A helical minibinder against a Sphingomonas response regulator receiver protein

The binder covered a surface of the Sphingomonas response regulator receiver protein formed mainly by one exposed helix and the strand beside it. Arginines lay toward one end of that helix, a glutamine and leucines in the middle, and a histidine and a glycine at the other end. The strand offered backbone groups for hydrogen bonding.

Target sequence: MPAAKGVCTRKGLFVTSTHSRSRPAPRRALLVEDDEGVRRSLQLLLHGRGFEVRSYASAVPLLQSDQERDADVLVADYQLPDKNGIAVLRDLRARGWQGRSVLITAFPSQALIQEAQGIGFHAVLEKPLQHHLLMAALA

Starting binder sequence: NSNLSEKEKLEQRKNEIFNLALEVLKEMFPNFMDEKSEEKLYKFHEAFNKEYSKFEEKLIKKGLLFELSEKELRKMLRKMVKKFLKKFNQ

The predicted pose of the binder on its target:
Amino acid sequence: MPAAKGVCTRKGLFVTSTHSRSRPAPRRALLVEDDEGVRRSLQLLLHGRGFEVRSYASAVPLLQSDQERDADVLVADYQLPDKNGIAVLRDLRARGWQGRSVLITAFPSQALIQEAQGIGFHAVLEKPLQHHLLMAALA
Amino acid sequence: NSNLSEKEKLEQRKNEIFNLALEVLKEMFPNFMDEKSEEKLYKFHEAFNKEYSKFEEKLIKKGLLFELSEKELRKMLRKMVKKFLKKFNQ
Repeated sequence: MPAAKGVCTRKGLFVTSTHSRSRPAPRRALLVEDDEGVRRSLQLLLHGRGFEVRSYASAVPLLQSDQERDADVLVADYQLPDKNGIAVLRDLRARGWQGRSVLITAFPSQALIQEAQGIGFHAVLEKPLQHHLLMAALA
Repeated sequence: NSNLSEKEKLEQRKNEIFNLALEVLKEMFPNFMDEKSEEKLYKFHEAFNKEYSKFEEKLIKKGLLFELSEKELRKMLRKMVKKFLKKFNQ
């Protein structure tokens, strides 16, 4: 792969004219959150930070989607209408998925944090989310 | 032909169109990815989501949510994003 230097001959554009080269593929995120406003705000945040996001309002559509094969991260709300977020990760791990995962919750407790860590969540973050804490957890 | 309920199919389609809206937004205003102020970014997100919700409600009311092709949606989304950016940046 060549060095990142290139020449763009077209006005008003960066260093290459026609095709992507040497750029890393975007990281892919699965997001499950039942509150539409929260979900869209998180989706916008993640998209603005370069993620390709697949979002879901509940666990079952995510688990039926087969989208984890290409996903690098999971952001899951704990309270969902059909399952909880820990059960989502448990199911994905049982399928062999090994991506980085973050649980979000309005009501963290020591017992919840310990259970989430035991299943393999990298972090448990309290809602309302601070953007920099979510991004640090996904780094 | 899936096991998804009609409610789940509706949410999936809404998310697909919102994903297209984000792609269009990034094409027309890539600089929002460079914003470092969390307050400004939050206000931008809130304003965009509000405008998108109006667009989506219009599609639903007209019965177009499932009827439009990706090409037609992108054309309509470019108009919505252009209007949003003109309003937000002024």

The 90-residue binder met this surface with its first two helices and the loop between them. Every structure here was modelled, and every verdict on binding came from a calculation on the predicted interface, not from a measurement. Each trial made one change to the parent, meaning the best design up to that point, and was judged against it.

1. L22A, in the binder's first helix, was strongly favored by the calculation. The leucine had rested against the target's Q43, L44 and H47, with a backbone hydrogen bond to H47. Alanine kept only the packing against H47. Nearby, binder N19 gained a hydrogen bond to that histidine, and binder N15 exchanged its bond to the backbone of target S55 for one to target R39. The leucine had probably been too bulky to let its polar neighbors settle well against the target. L22A was carried forward.

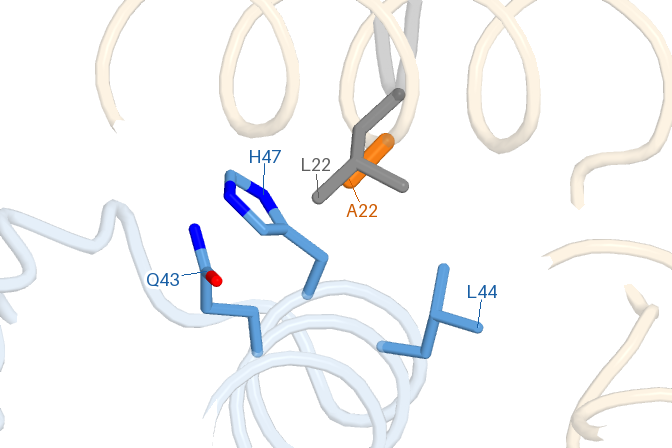
L22A is shown with the old side chain in gray, the new one in orange, and target residues Q43, L44 and H47 in blue. Only one of the repeated predictions is pictured each time, with dashes for its possible hydrogen bonds; the discussion ignores those that don't recur across predictions.

2. The calculation disfavored E11L, earlier in the same helix. The glutamate had formed a salt bridge with the target's R39 while lying near the like charge of its E36. Leucine gave up both and lay against target A57, and among other shifts binder N19 lost its bond to the backbone of target V53. Nonpolar contact apparently did not repay the lost polar interactions, and the parent was kept.

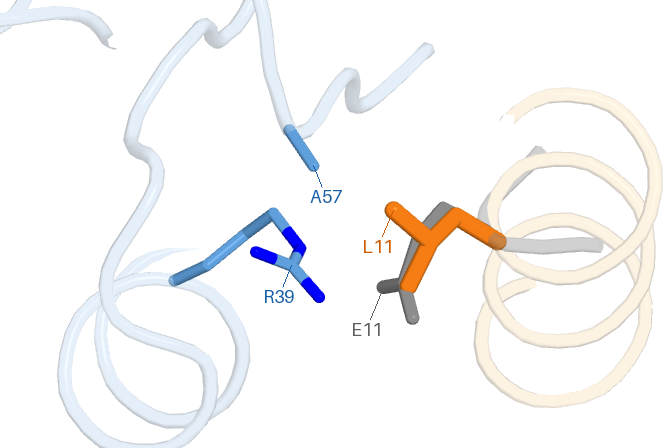
E11L is shown with target residues R39 and A57.

3. N49W, in the binder's second helix, was disfavored. The asparagine had only grazed the target helix, whereas tryptophan packed against the target's E36 and R40. Binder Y52 lost its packing on R40, however, and binder E56 lost its salt bridge to that arginine. The large ring seems to have made its own contacts at the expense of more useful ones.

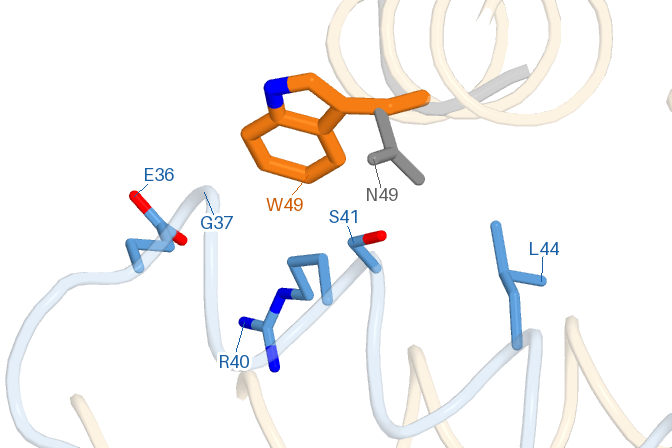
N49W is shown beside target residues E36, G37, R40, S41 and L44.

4. F18E, in the first helix, was heavily disfavored by the calculation. The phenylalanine had spread across the target's R40, Q43 and L44. Glutamate formed salt bridges with target R39 and R40 but no longer packed against Q43 or L44, and binder E11 lost its own bridge to R39. Charge pairing was apparently a poor substitute for an aromatic face covering a leucine and the aliphatic stems of its polar neighbors.

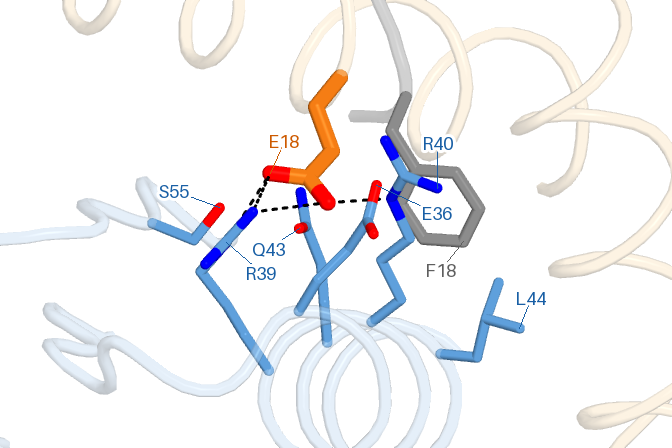
F18E is shown among target residues including R39, R40, Q43 and L44.

5. The calculation favored E11K. Lysine surrendered the salt bridge to the target's R39, removed the like-charge pairing with its E36, and lay against its A57. Binder N15 gained hydrogen bonds to target Q43 and to both the side chain and backbone of target S55. Leucine at position 11 had also reached A57 and removed the negative charge, so those effects alone could not explain the result. The difference more likely lay in the richer bonding of N15, or in a positive charge near the target's acidic D34 and E36. The parent now carried L22A and E11K.

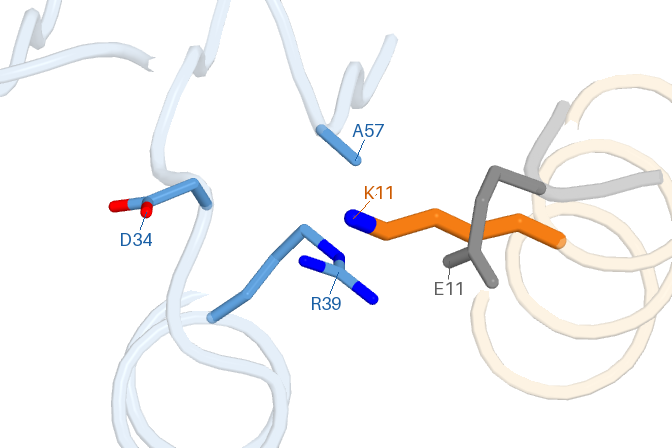
E11K is shown with target residues D34, R39 and A57.

6. S37D, in the binder's connecting loop, was strongly disfavored. Neither serine nor aspartate made a lasting contact with the target, so direct contacts did not explain the outcome. Farther away, binder N15 lost its bond to target Q43 and its packing on target S55. An altered loop conformation may have disturbed the seating of the helices.

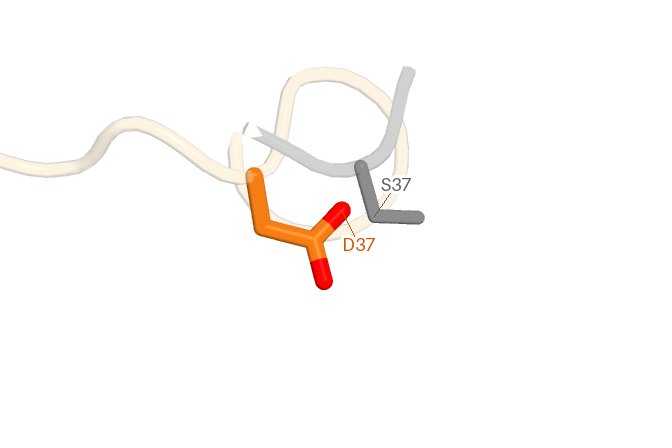
S37D is shown with no target residue near enough to be drawn.

7. F32Y, in the same loop, was sharply disfavored by the calculation. The phenylalanine had lain against the target's L44 and G48, where the glycine's lack of a side chain allowed a close approach. Tyrosine stayed on G48 but replaced the packing on L44 with a hydrogen bond to its backbone, and binder K11 and N15 lost contacts at the far end of the site. Accommodating the added hydroxyl probably cost the ring its close fit.

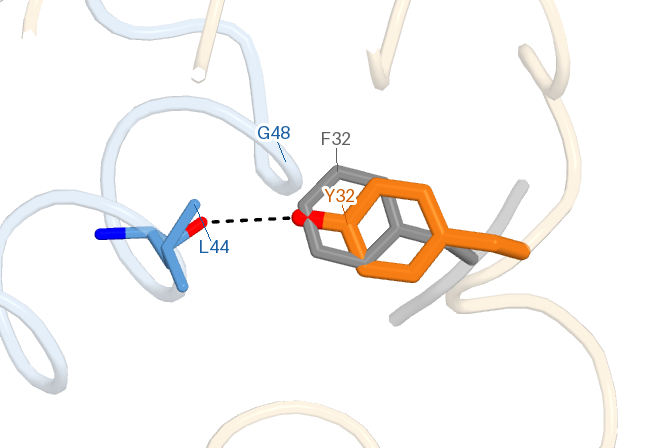
F32Y is shown beside target residues L44 and G48.

8. The calculation disfavored N19T, in the first helix. The asparagine had linked the target's helix and strand, hydrogen bonding to Q43 and H47 on one and to the backbone of V53 on the other. Threonine retained only the bond to Q43. Its short, branched side chain presumably could not span the same partners as an amide, which has separate donor and acceptor groups.

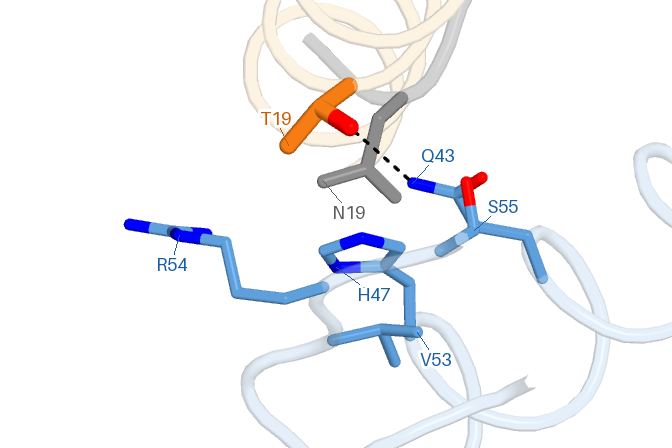
N19T is shown with target residues Q43, H47, V53, R54 and S55.

9. M33E, in the connecting loop, was neither favored nor disfavored to any clear degree. Glutamate preserved the methionine's packing against the target's L45 and G48 and added a backbone hydrogen bond to its R49. Binder E38 and H45 gained contacts, while binder N19 lost its backbone bond to target H47. The position appeared to tolerate a negative charge with the packing intact, but the change was not carried forward.

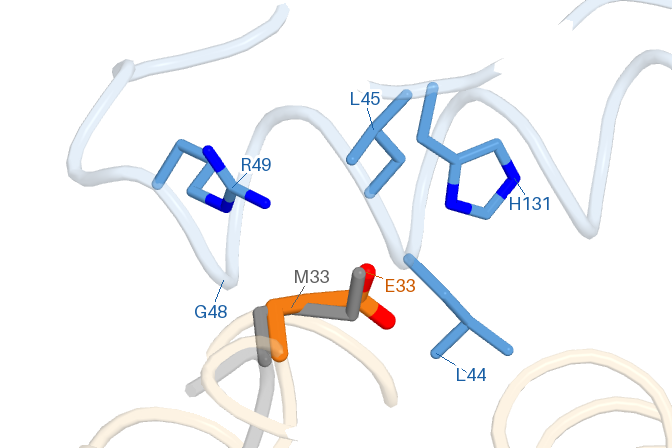
M33E is shown among target residues L44, L45, G48, R49 and H131.

10. F32L was strongly disfavored by the calculation. Unlike the phenylalanine, which had covered the target's L44 and G48, leucine found no stable contact. The binder shifted on the target, and its N15 lost contacts with target Q43 and S55. Together with the tyrosine result, this suggested that hydrophobicity alone was insufficient here and that the site suited a flat, unsubstituted ring.

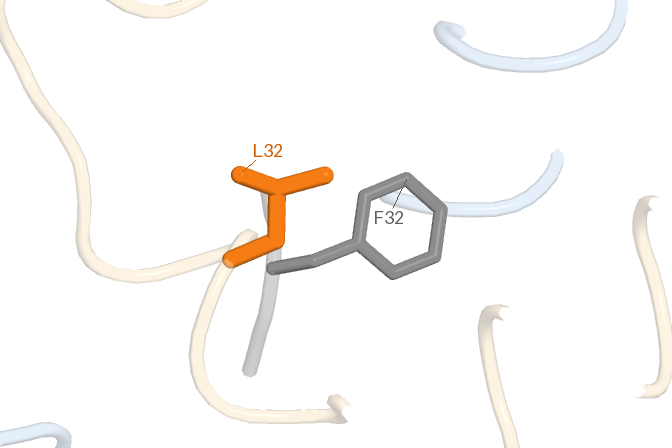
F32L is shown with the old binder laid onto the new pose and no target residue near enough to be drawn.

11. The calculation heavily disfavored M33R. Like glutamate at this position, arginine touched the target's G48 and made a backbone hydrogen bond to its R49, but it lost the methionine's packing on target L45. Binder K11 and N15 also lost contacts, while binder E38 gained some with the target's H131 and H132. The missing contact with L45, perhaps with repulsion from R49, could explain why the two charged replacements fared so differently.

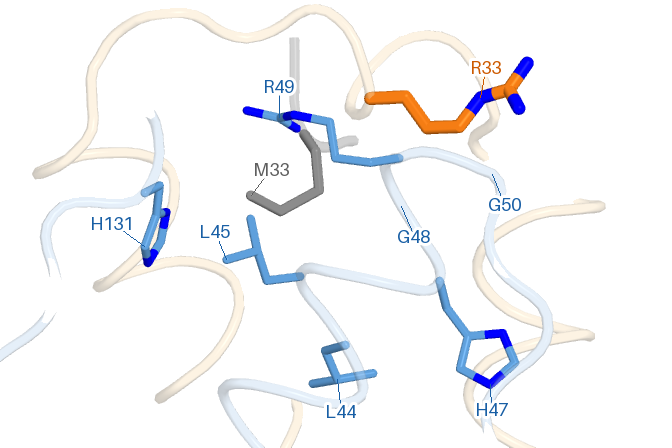
M33R is shown among target residues including L45, G48, R49 and H131.

12. N15L, in the first helix, was disfavored by a wide margin. The asparagine had hydrogen bonded to the target's R39, Q43 and S55, including the serine's backbone. Leucine, similar in size, still packed against R39 and S55 but made none of those bonds. The binder moved, and its N19 lost its bonds to target H47. Filling the space was evidently not enough at this polar junction of helix and strand.

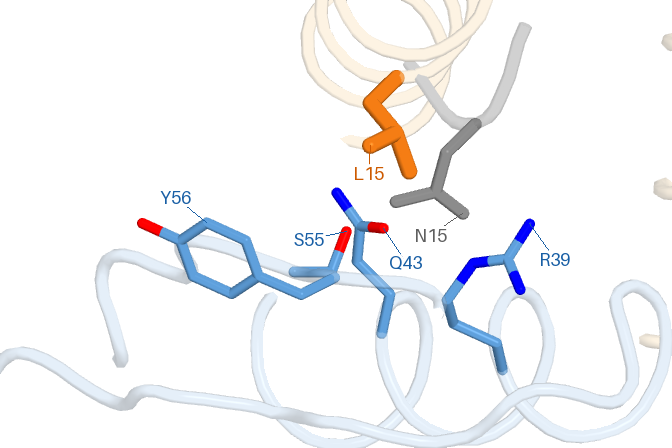
N15L is shown with target residues R39, Q43, S55 and Y56.

13. N15D was disfavored by the calculation. Aspartate formed a salt bridge with the target's R39 and kept a hydrogen bond to its S55, but lost the bonds to target Q43 and the S55 backbone. A carboxylate accepts hydrogen bonds but cannot donate them as an amide does. Partial survival of the network may explain why aspartate cost less than leucine while still falling short of asparagine.

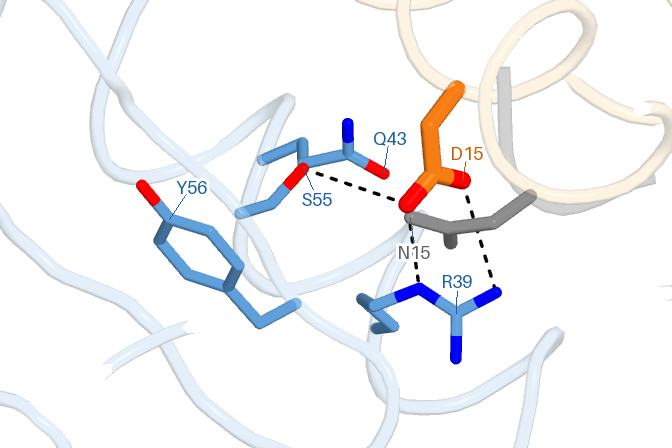
N15D is shown beside target residues R39, Q43, S55 and Y56.

14. The calculation strongly disfavored K26L, late in the first helix. The lysine had lain along the target's H47 and G48 and hydrogen bonded to the G48 backbone. Leucine merely brushed these residues, and binder K11 and N15 lost contacts as well. Backbone carbonyls are exposed where a helix ends, and lysine probably supplied both the reach and the donor group to engage one.

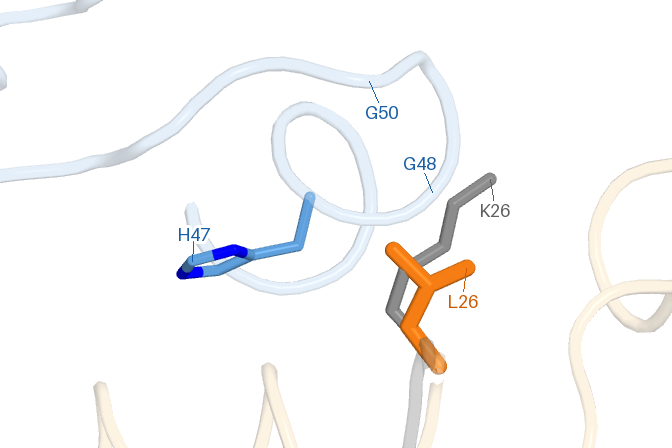
K26L is shown with target residues H47, G48 and G50.

15. N49E, in the second helix, was favored by the calculation. Like the asparagine, glutamate made only glancing contact around the target's R40 and L44. The gain appeared at a distance, where binder K11 formed a hydrogen bond to the backbone of target D34. Local contacts did not account for the result, although a negative charge may have suited the neighborhood of R40 without displacing its partners as tryptophan had. N49E joined L22A and E11K in the parent.

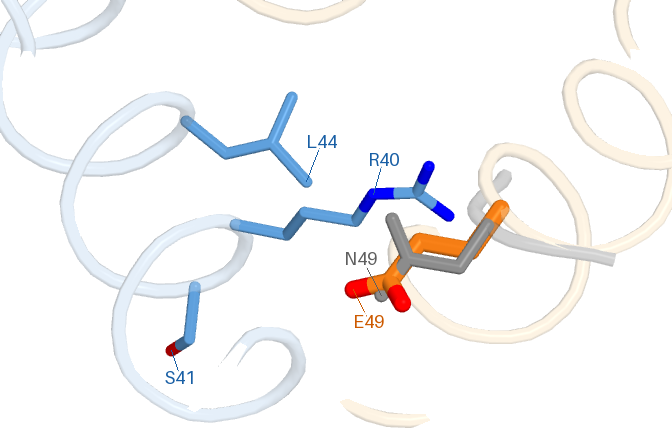
N49E is shown beside target residues R40, S41 and L44.

16. Q12I, in the first helix, was strongly disfavored. The glutamine had hydrogen bonded to the target backbone at S55 and A57, whereas isoleucine made no persistent contact. Its neighbor on the binder, K11, lost its salt bridge and hydrogen bond to target D34 and its packing on target A57. The glutamine had probably fastened this end of the helix and thereby positioned the lysine. The parent was kept.

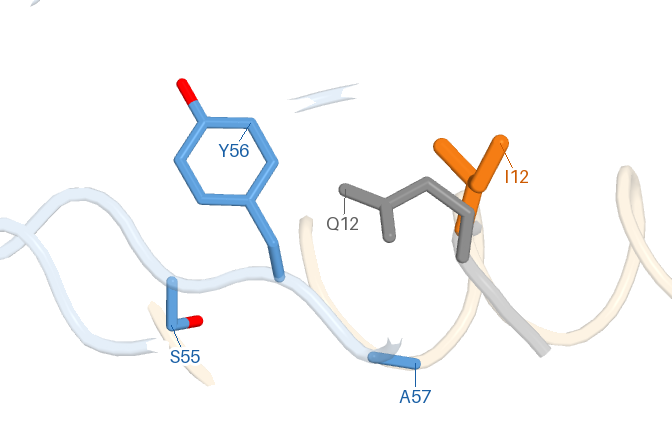
Q12I is shown with target residues S55, Y56 and A57.

The best design of the series carried E11K, L22A and N49E. The calculation strongly favored it over the starting binder, and its interface was predicted with confidence.

Final binder sequence: NSNLSEKEKLKQRKNEIFNLAAEVLKEMFPNFMDEKSEEKLYKFHEAFEKEYSKFEEKLIKKGLLFELSEKELRKMLRKMVKKFLKKFNQ

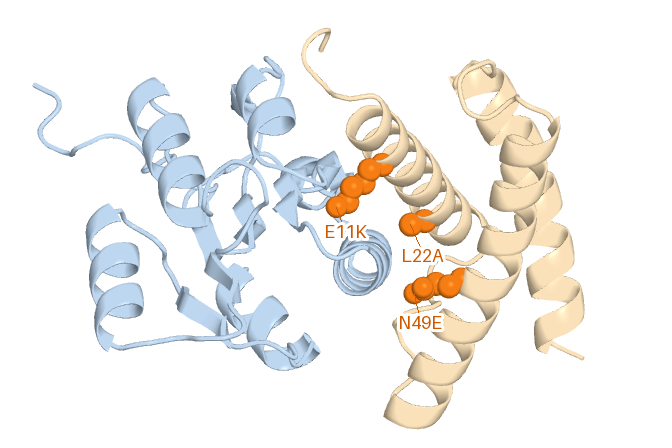
The whole final complex is shown with the target in pale blue, the binder in pale orange, and the side chains changed by E11K, L22A and N49E as orange spheres.

Along the target's strand and the adjoining flank of its helix, the predictions favored amide side chains on the binder. Q12 bonded to the target backbone at S55 and A57, N15 joined the target's R39, Q43 and S55, and N19 linked its H47 and V53. Lysine was preferred at both ends of this row, at binder position 11 near target D34 and A57, and at position 26 against target G48. Over the target's L44, the predictions favored phenylalanine at binder positions 18 and 32, with a small alanine at 22. Binder H45 and F48 also covered L44, and binder Y52 and E56 held target R40, although these positions were not varied. At the margins of the binder's contact face, position 33 accepted methionine or glutamate, and position 49 did best with glutamate.

The predictions argued against replacing the binder's amides at 12, 15 and 19, altering the rings at 18 and 32, or placing leucine at 11, 22 or 26. They also disfavored tryptophan at 49, arginine at 33 and aspartate at loop position 37. A new salt bridge or hydrogen bond generally did not improve predicted binding when it came at the cost of aromatic packing or of the amide network.